Designing a nanobody against a Halorhodospira nuclease domain-containing protein

The target was a nuclease domain-containing protein from Halorhodospira.

Target sequence: MGLKRRPIRNRRLLDSARGRPCELRVPGVCQGGTETTVAAHSNWSEDGKAAGQKADDIFHARACAACHRWLDEGSAPDAEKRELFHRGLKRTWRRLIDEGVIQLEGVWS

Starting nanobody, numbered sequentially along the chain: QVQLVESGGGLVQAGGTLKLSCAASGSTDNIFWMAWYRQAPGKQRELVASIFRSGNTNYADSVKGRFTISKDNAENTLYLRMNSLKPEDTAVYYCKAIKWEDYDDIEYWGQGTQVTVSS

Predicted complex (target, then binder):
């Protein structure tokens, strides 16, 4: 039984990371600043990651180059990467809503 | 709020051993990462060793094999056992904790404890 659903893809979600602070903020790794920030996709299959397929665009965390490298290439245990990514994802969603990139009915400002 | 108090620093001969302690008190439930930093005179503060809530540890290359970080969850105390000390390990050692609160990372620092390694 497969997880058949249309992937969520939205360039504005990903492009909104440009020039913004890192939200992944890996302790001892994060370089700070805004210059290298990209939308770093989840590396986990429950978020839509598969061979040749990125996770859905809503499952990204804004990450500086150092934190992004740590996420994708670092040697940290999977559980640690998941925990920090999940926190970064939540911060990123909050930013997307506050900045109006994601618009929800009934959300107070 | 979290308070961090370091102890165990002092003067030791090269090749010697010291064990640093950092007692954490207050609202410690959501601390997910703790670390030792050090700062030698005229140098920037540098990360020495860190430990995640999961128990995963990381070390600076300059201390690998000589230093061991550990945490006693019952006492809320972080330790750094330093073996085979060298004069270049001379520095003020600082305890750091990061707490997750309301989607923010809140950083806490201790006051530092001096370690001096004589030749």
């Amino acid at each position: 039984m497969g997880l058949k659903r249309r992937p969520i893809r939205n360039r504005r979600l990903l492009d909104s990371a440009r020039g913004r602070p890192c939200e992944l903020r890996v302790p001892g790794v994060c370089q700070g600043g805004t210059e290298t920030t990209v939308a770093a996709h989840s590396n986990w299959s429950e978020d839509g990651k598969a061979a040749g397929q990125k996770a859905d665009d809503i499952f990204h965390a804004r990450a500086c180059a150092a934190c992004h490298r740590w996420l994708d290439e670092g040697s940290a245990p999977d559980a640690e990467k998941r925990e920090l990514f999940h926190r970064g994802l939540k911060r990123t969603w909050r930013r997307l809503i506050d900045e109006g990139v994601i618009q929800l009915e009934g959300v107070w400002s | 709020q979290v308070q961090l108090v370091e102890s165990g620093g002092g003067l030791v001969q090269a090749g010697g051993t010291l064990k640093l302690s950092c007692a954490a008190s207050g609202s410690t439930d959501n601390i997910f990462w703790m670390a030792w930093y050090r700062q030698a005179p005229g140098k920037q503060r540098e990360l020495v060793a860190s430990i995640f809530r999961s128990g995963n540890t990381n070390y600076a290359d300059s201390v690998k094999g000589r230093f061991t970080i550990s945490k006693d969850n019952a006492e809320n105390t972080l330790y750094l056992r330093m073996n085979s000390l060298k004069p270049e390990d001379t520095a003020v050692y600082y305890c750091k904790a990061i707490k997750w609160e309301d989607y923010d990372d809140i950083e806490y620092w201790g006051q530092g404890t001096q370690v001096t390694v004589s030749s």

All structures and binding outcomes here were computed rather than measured.

1. Once W33L and N56W were introduced, the nanobody was predicted to bind far more loosely than the starting design. Its Trp33 in CDR1 had rested against target Pro27, while Asn56 in CDR2 had touched target Pro77 and hydrogen-bonded to target Glu80. The variant could not be placed reliably on the target, so its contacts were unknown, and this pair alone could not show which change was responsible.

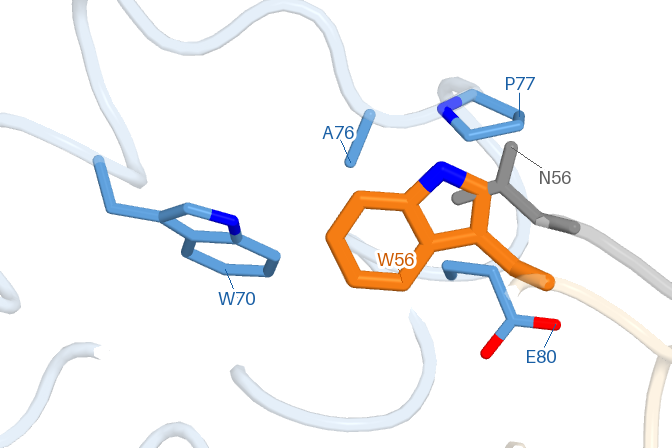
N56W near target Trp70, Ala76, Pro77 and Glu80, with the old side chain gray, the new one orange and target residues blue. Dashes in these pictures mark polar contacts in a single prediction; a bond that most other predictions lack is treated as absent in the text.

2. Once W33Q was made, the nanobody was expected to grip far more loosely than the current lead, still the starting design. Again no dependable binding arrangement emerged, this time from replacing Trp33 alone. Aromatic rings stack well against proline, so a flexible, polar glutamine was probably a poor substitute for the broad indole beside target Pro27.

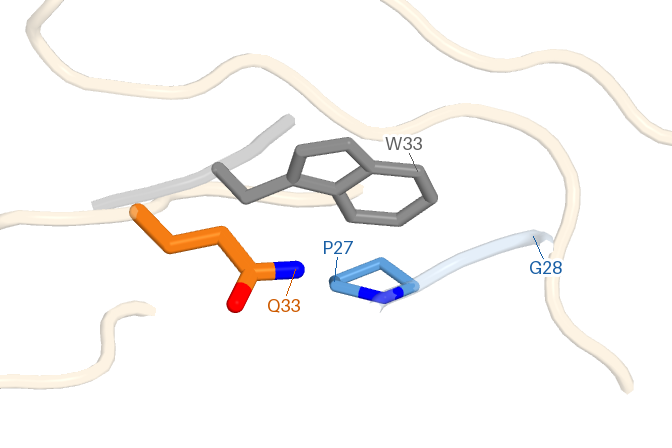
W33Q with target Pro27 and Gly28.

3. With R53S, the modelled complex seemed more loosely bound. Binder Arg53 in CDR2 had formed a salt bridge with target Glu83, despite lying near the positive charge of target Arg87. The short serine made no lasting contact, suggesting that the bridge was worth more than any relief from charge repulsion.

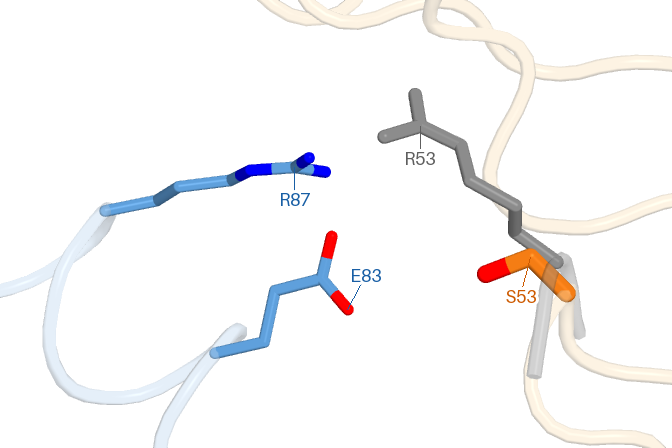
R53S with target Glu83 and Arg87.

4. In the N56S variant, the nanobody's predicted hold was weaker. Serine kept the contact with target Pro77 but lost asparagine's hydrogen bond to target Glu80, plausibly because it had less reach. Binder Trp100 gained a contact with target Lys90, which evidently did not compensate.

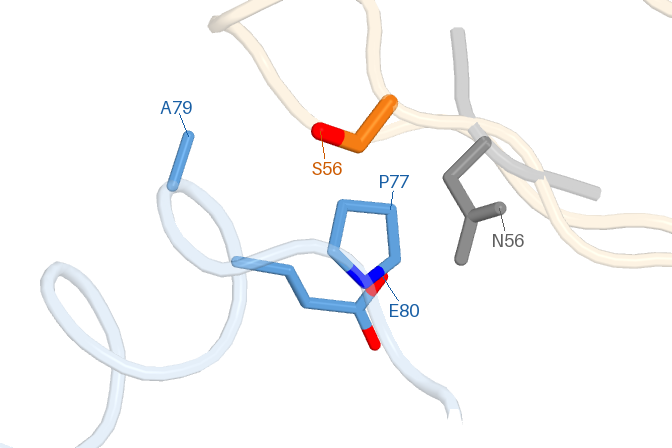
N56S with target Pro77, Ala79 and Glu80.

5. For F52Y with N56Y, the computed call was better. Binder Tyr52 kept phenylalanine's contacts with target Glu80 and Leu84 but gave up Pro27. Binder Tyr56 traded the hydrogen bond to target Glu80 for one to Ser75, and lay against target Ala76 as well as Pro77. Fuller coverage of that loop may have helped, although neither change was tested alone. This variant became the current lead.

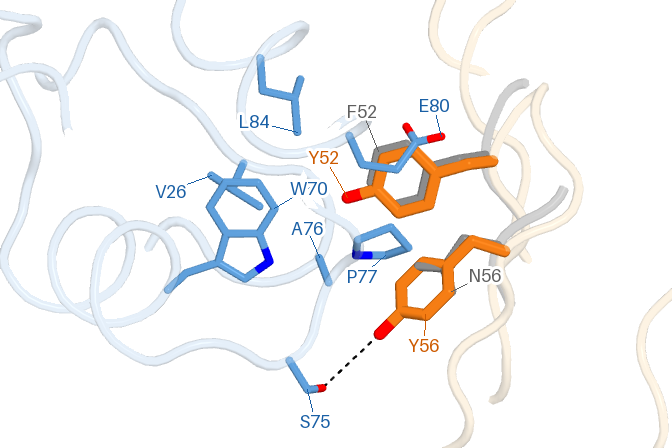
F52Y and N56Y with target Ser75, Ala76, Pro77, Glu80 and Leu84.

6. Once Y103N was introduced, the nanobody was predicted to bind about as well as the new lead. Its Tyr103 in CDR3 had only grazed target Arg25 and Arg91, and asparagine similarly brushed target Lys90 and Arg91, so the ring appeared to contribute little. Contacts from binder Phe32 to target Leu84 and from binder Leu47 to target Gly28 also disappeared without evident cost. The change was not kept.

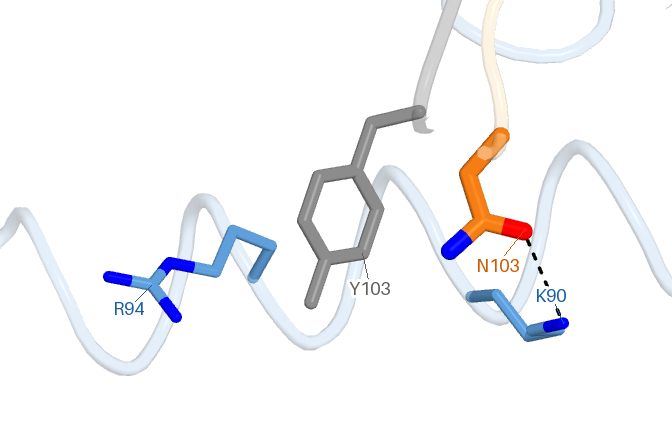
Y103N with target Lys90 and Arg94.

7. Once R53G and Y56S were made, the expected grip was far looser than the current lead's. Binder Arg53 had only a marginal contact with target Glu83 in that lead, whereas Tyr56 engaged target Ser75, Ala76 and Pro77. No trustworthy model of the new complex was obtained. Smaller side chains had already fared poorly at both positions, so both changes may have contributed.

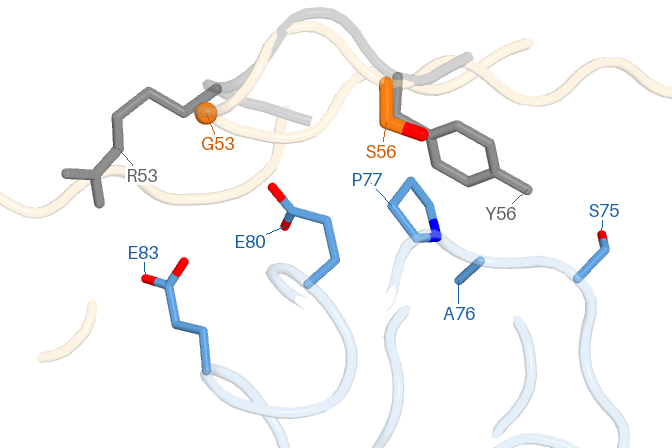
R53G and Y56S with target Ser75, Ala76, Pro77, Glu80 and Glu83.

8. With D105Y, the modelled complex seemed about as tightly bound. Binder Asp105 in CDR3 had formed a salt bridge with target Arg91, and tyrosine instead leaned against target Arg25. Binder Leu47 again lost its contact with target Gly28. The new packing may have offset the missing charge pair, but the lead kept Asp105.

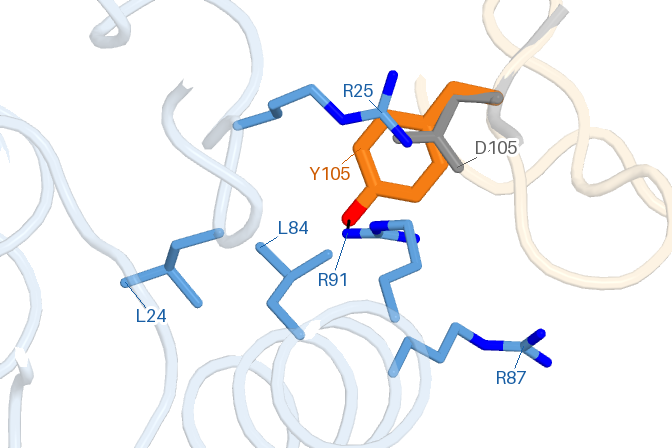
D105Y with target Leu24, Arg25, Leu84, Arg87 and Arg91.

9. In the Y103Q variant, the predicted hold was essentially unchanged. Tyrosine's faint contacts with target Arg25 and Arg91 gave way to similarly faint ones with Arg91 and Arg94, and binder Leu47 came away from target Gly28. Position 103 again looked peripheral, and the current lead stood.

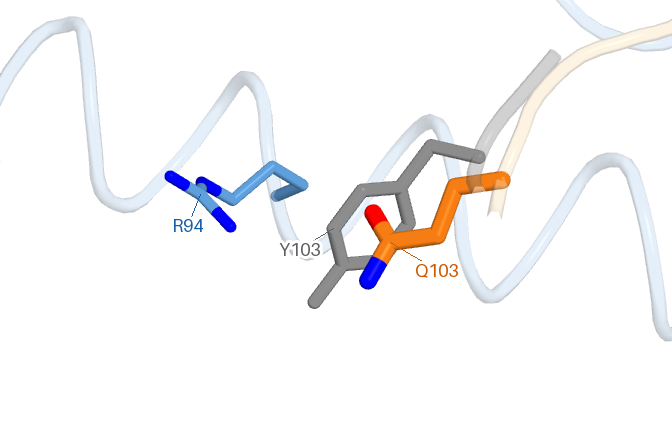
Y103Q with target Arg94.

10. For F32L, the computed call was worse. Binder Phe32 in CDR1 had nestled against target Pro27 and Leu84, whereas leucine contacted only target Arg87. Being hydrophobic was apparently not enough here, and the flat ring probably fitted this nonpolar patch better than a branched side chain did.

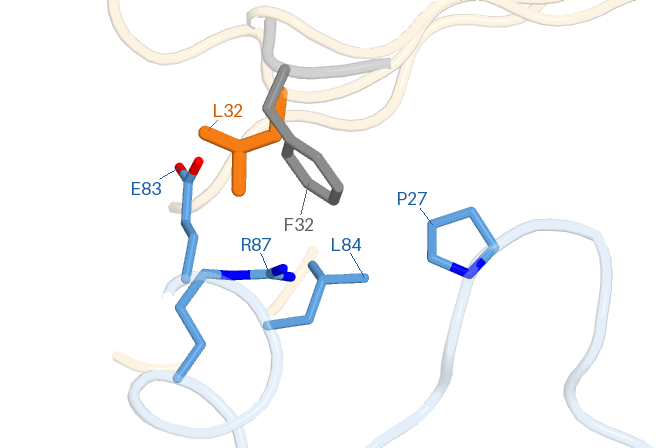
F32L with target Pro27, Glu83, Leu84 and Arg87.

11. Once Y52Q was introduced, the nanobody was predicted to bind far more loosely. Its Tyr52 had lain against target Glu80 and Leu84, and the glutamine variant gave no reliable interface to compare. Since phenylalanine and tyrosine had both supported a complex, the aromatic ring was likely the important feature.

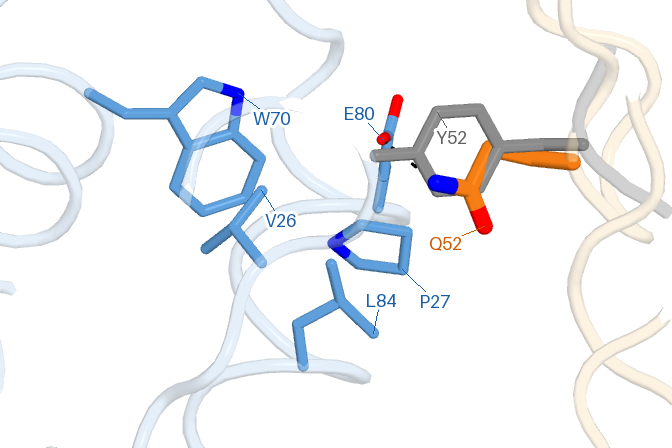
Y52Q with target Val26, Pro27, Trp70, Glu80 and Leu84.

12. Once D102Q was made, the nanobody was expected to grip about as tightly as the current lead. Neither side chain at this CDR3 position made a persistent target contact, which fitted the indifference to losing the charge. Binder Leu47 once more lost touch with target Gly28, and the change was not carried forward.

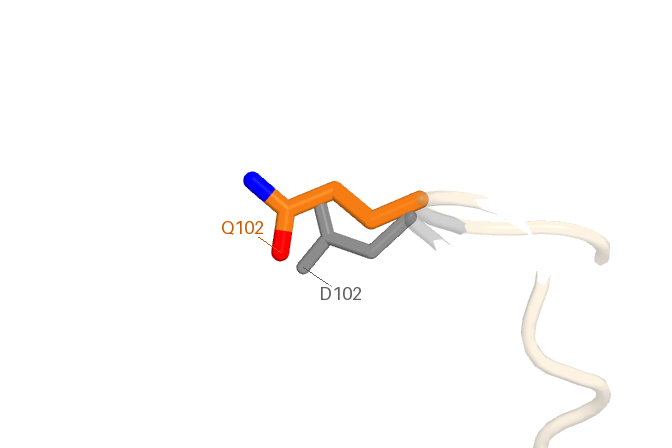
D102Q, with no target residue near enough to draw.

13. With S54L and W100V, the modelled complex seemed more loosely bound. Binder Ser54 in CDR2 had hydrogen-bonded to target Glu80, while leucine packed against that residue and made a backbone hydrogen bond to it. In CDR3, Val100 still touched target Arg87, as tryptophan had, and binder Leu47 lost target Gly28. Either a greasy side chain beside an acid or the loss of a large ring against arginine could have hurt, but the two were not separated.

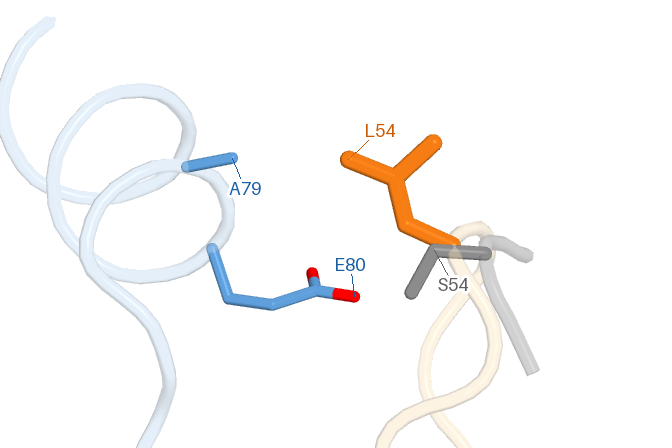
S54L with target Ala79 and Glu80.

14. In the S54R variant, the nanobody's predicted hold was stronger. Where serine had offered a hydrogen bond to target Glu80, arginine formed salt bridges with target Glu80 and Glu83. It also lay along target Ala79 and Glu80 and made a backbone hydrogen bond to the latter. A long, positively charged side chain appeared well matched to this acidic helix face, and the variant became the current lead.

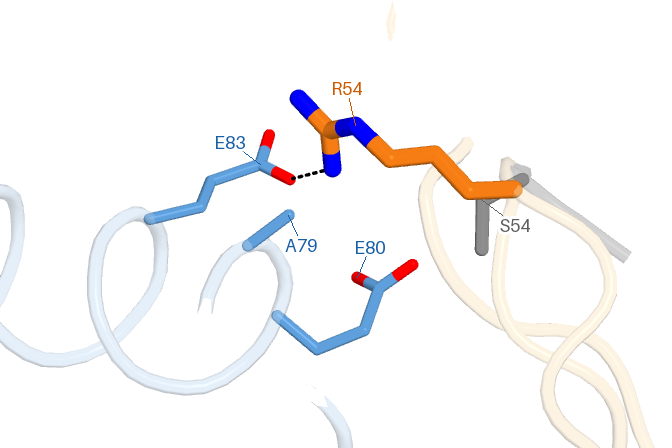
S54R with target Ala79, Glu80 and Glu83.

15. For F32Y with Y103W, the computed call was no real difference. Binder Tyr32 contacted target Pro27, Leu84 and Arg87, just as phenylalanine did in the current lead, consistent with the ring being what mattered. Binder Trp103 rested on target Lys90, replacing a glancing contact with Arg91. Neither change was kept.

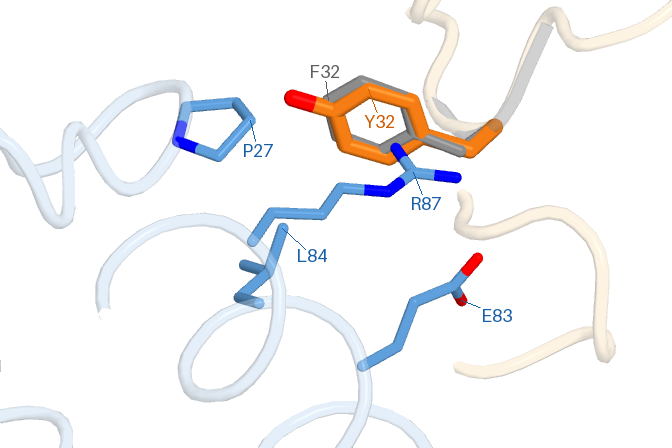
F32Y with target Pro27, Glu83, Leu84 and Arg87.

16. Once Y56W and Y103E were introduced, the nanobody was predicted to bind much as before. Its Trp56 covered target Ser75, Ala76 and Pro77 but lacked tyrosine's hydrogen bonds to Ser75 and the Ala76 backbone. Binder Glu103 replaced a faint contact with target Arg91 with a backbone hydrogen bond, and added a salt bridge to target Arg94. Gains and losses may have cancelled, and the lead stayed as it was.

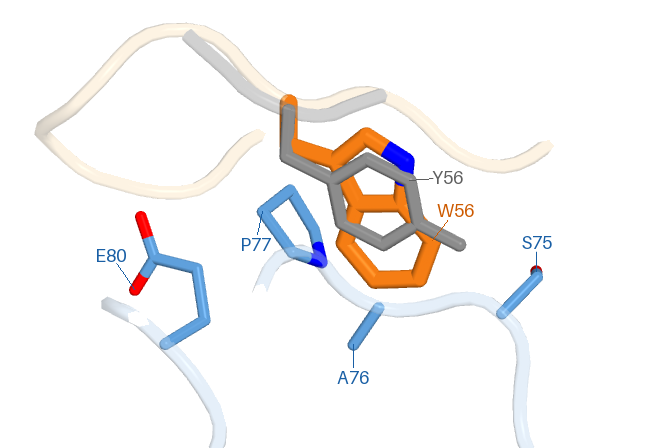
Y56W with target Ser75, Ala76, Pro77 and Glu80.

17. Once N30G was made, the nanobody was expected to grip more tightly than the current lead. Neither asparagine nor glycine at this CDR1 position touched the target consistently, so the contacts did not explain the gain. Glycine allows unusual backbone angles and might have eased the loop that carries binder Phe32 and Trp33, though that was speculative. The change was kept.

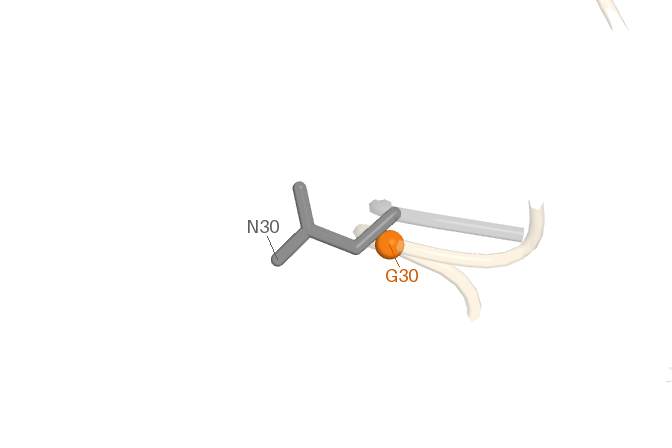
N30G, with no target residue near enough to draw.

The best design combined N30G, F52Y, S54R and N56Y. It was predicted to bind far better than the starting nanobody, and its interface was modelled with confidence.

Final sequence: QVQLVESGGGLVQAGGTLKLSCAASGSTDGIFWMAWYRQAPGKQRELVASIYRRGYTNYADSVKGRFTISKDNAENTLYLRMNSLKPEDTAVYYCKAIKWEDYDDIEYWGQGTQVTVSS

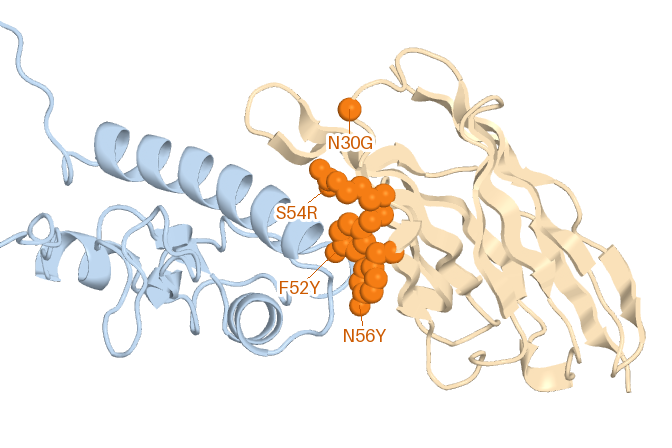
The whole final complex, with the target pale blue, the nanobody pale orange and the side chains that differ from the start as orange spheres.

For this target, the predictions favored aromatic rings at binder positions 32, 33 and 52, gathered around target Pro27 and Leu84. That meant tryptophan at 33 and phenylalanine or tyrosine at the other two. They also favored a large aromatic at binder position 56 against the target loop from Ser75 to Pro77, where tyrosine added hydrogen bonds, and arginines at binder positions 53 and 54 facing target Glu80 and Glu83. Glycine was preferred to asparagine at binder position 30, for reasons the contacts left open.

In the final CDR3, binder Ile98 and Trp100 lay against target Pro27 and Arg87 respectively, while binder Asp104 and Asp105 paired with target Arg25 and Arg91. Binder positions 102, 103 and 105 tolerated the substitutions tried, without a net gain. The predictions argued against removing the rings at 32, 33 or 52, shortening the side chains at 53 or 56, and combining leucine at 54 with valine at 100.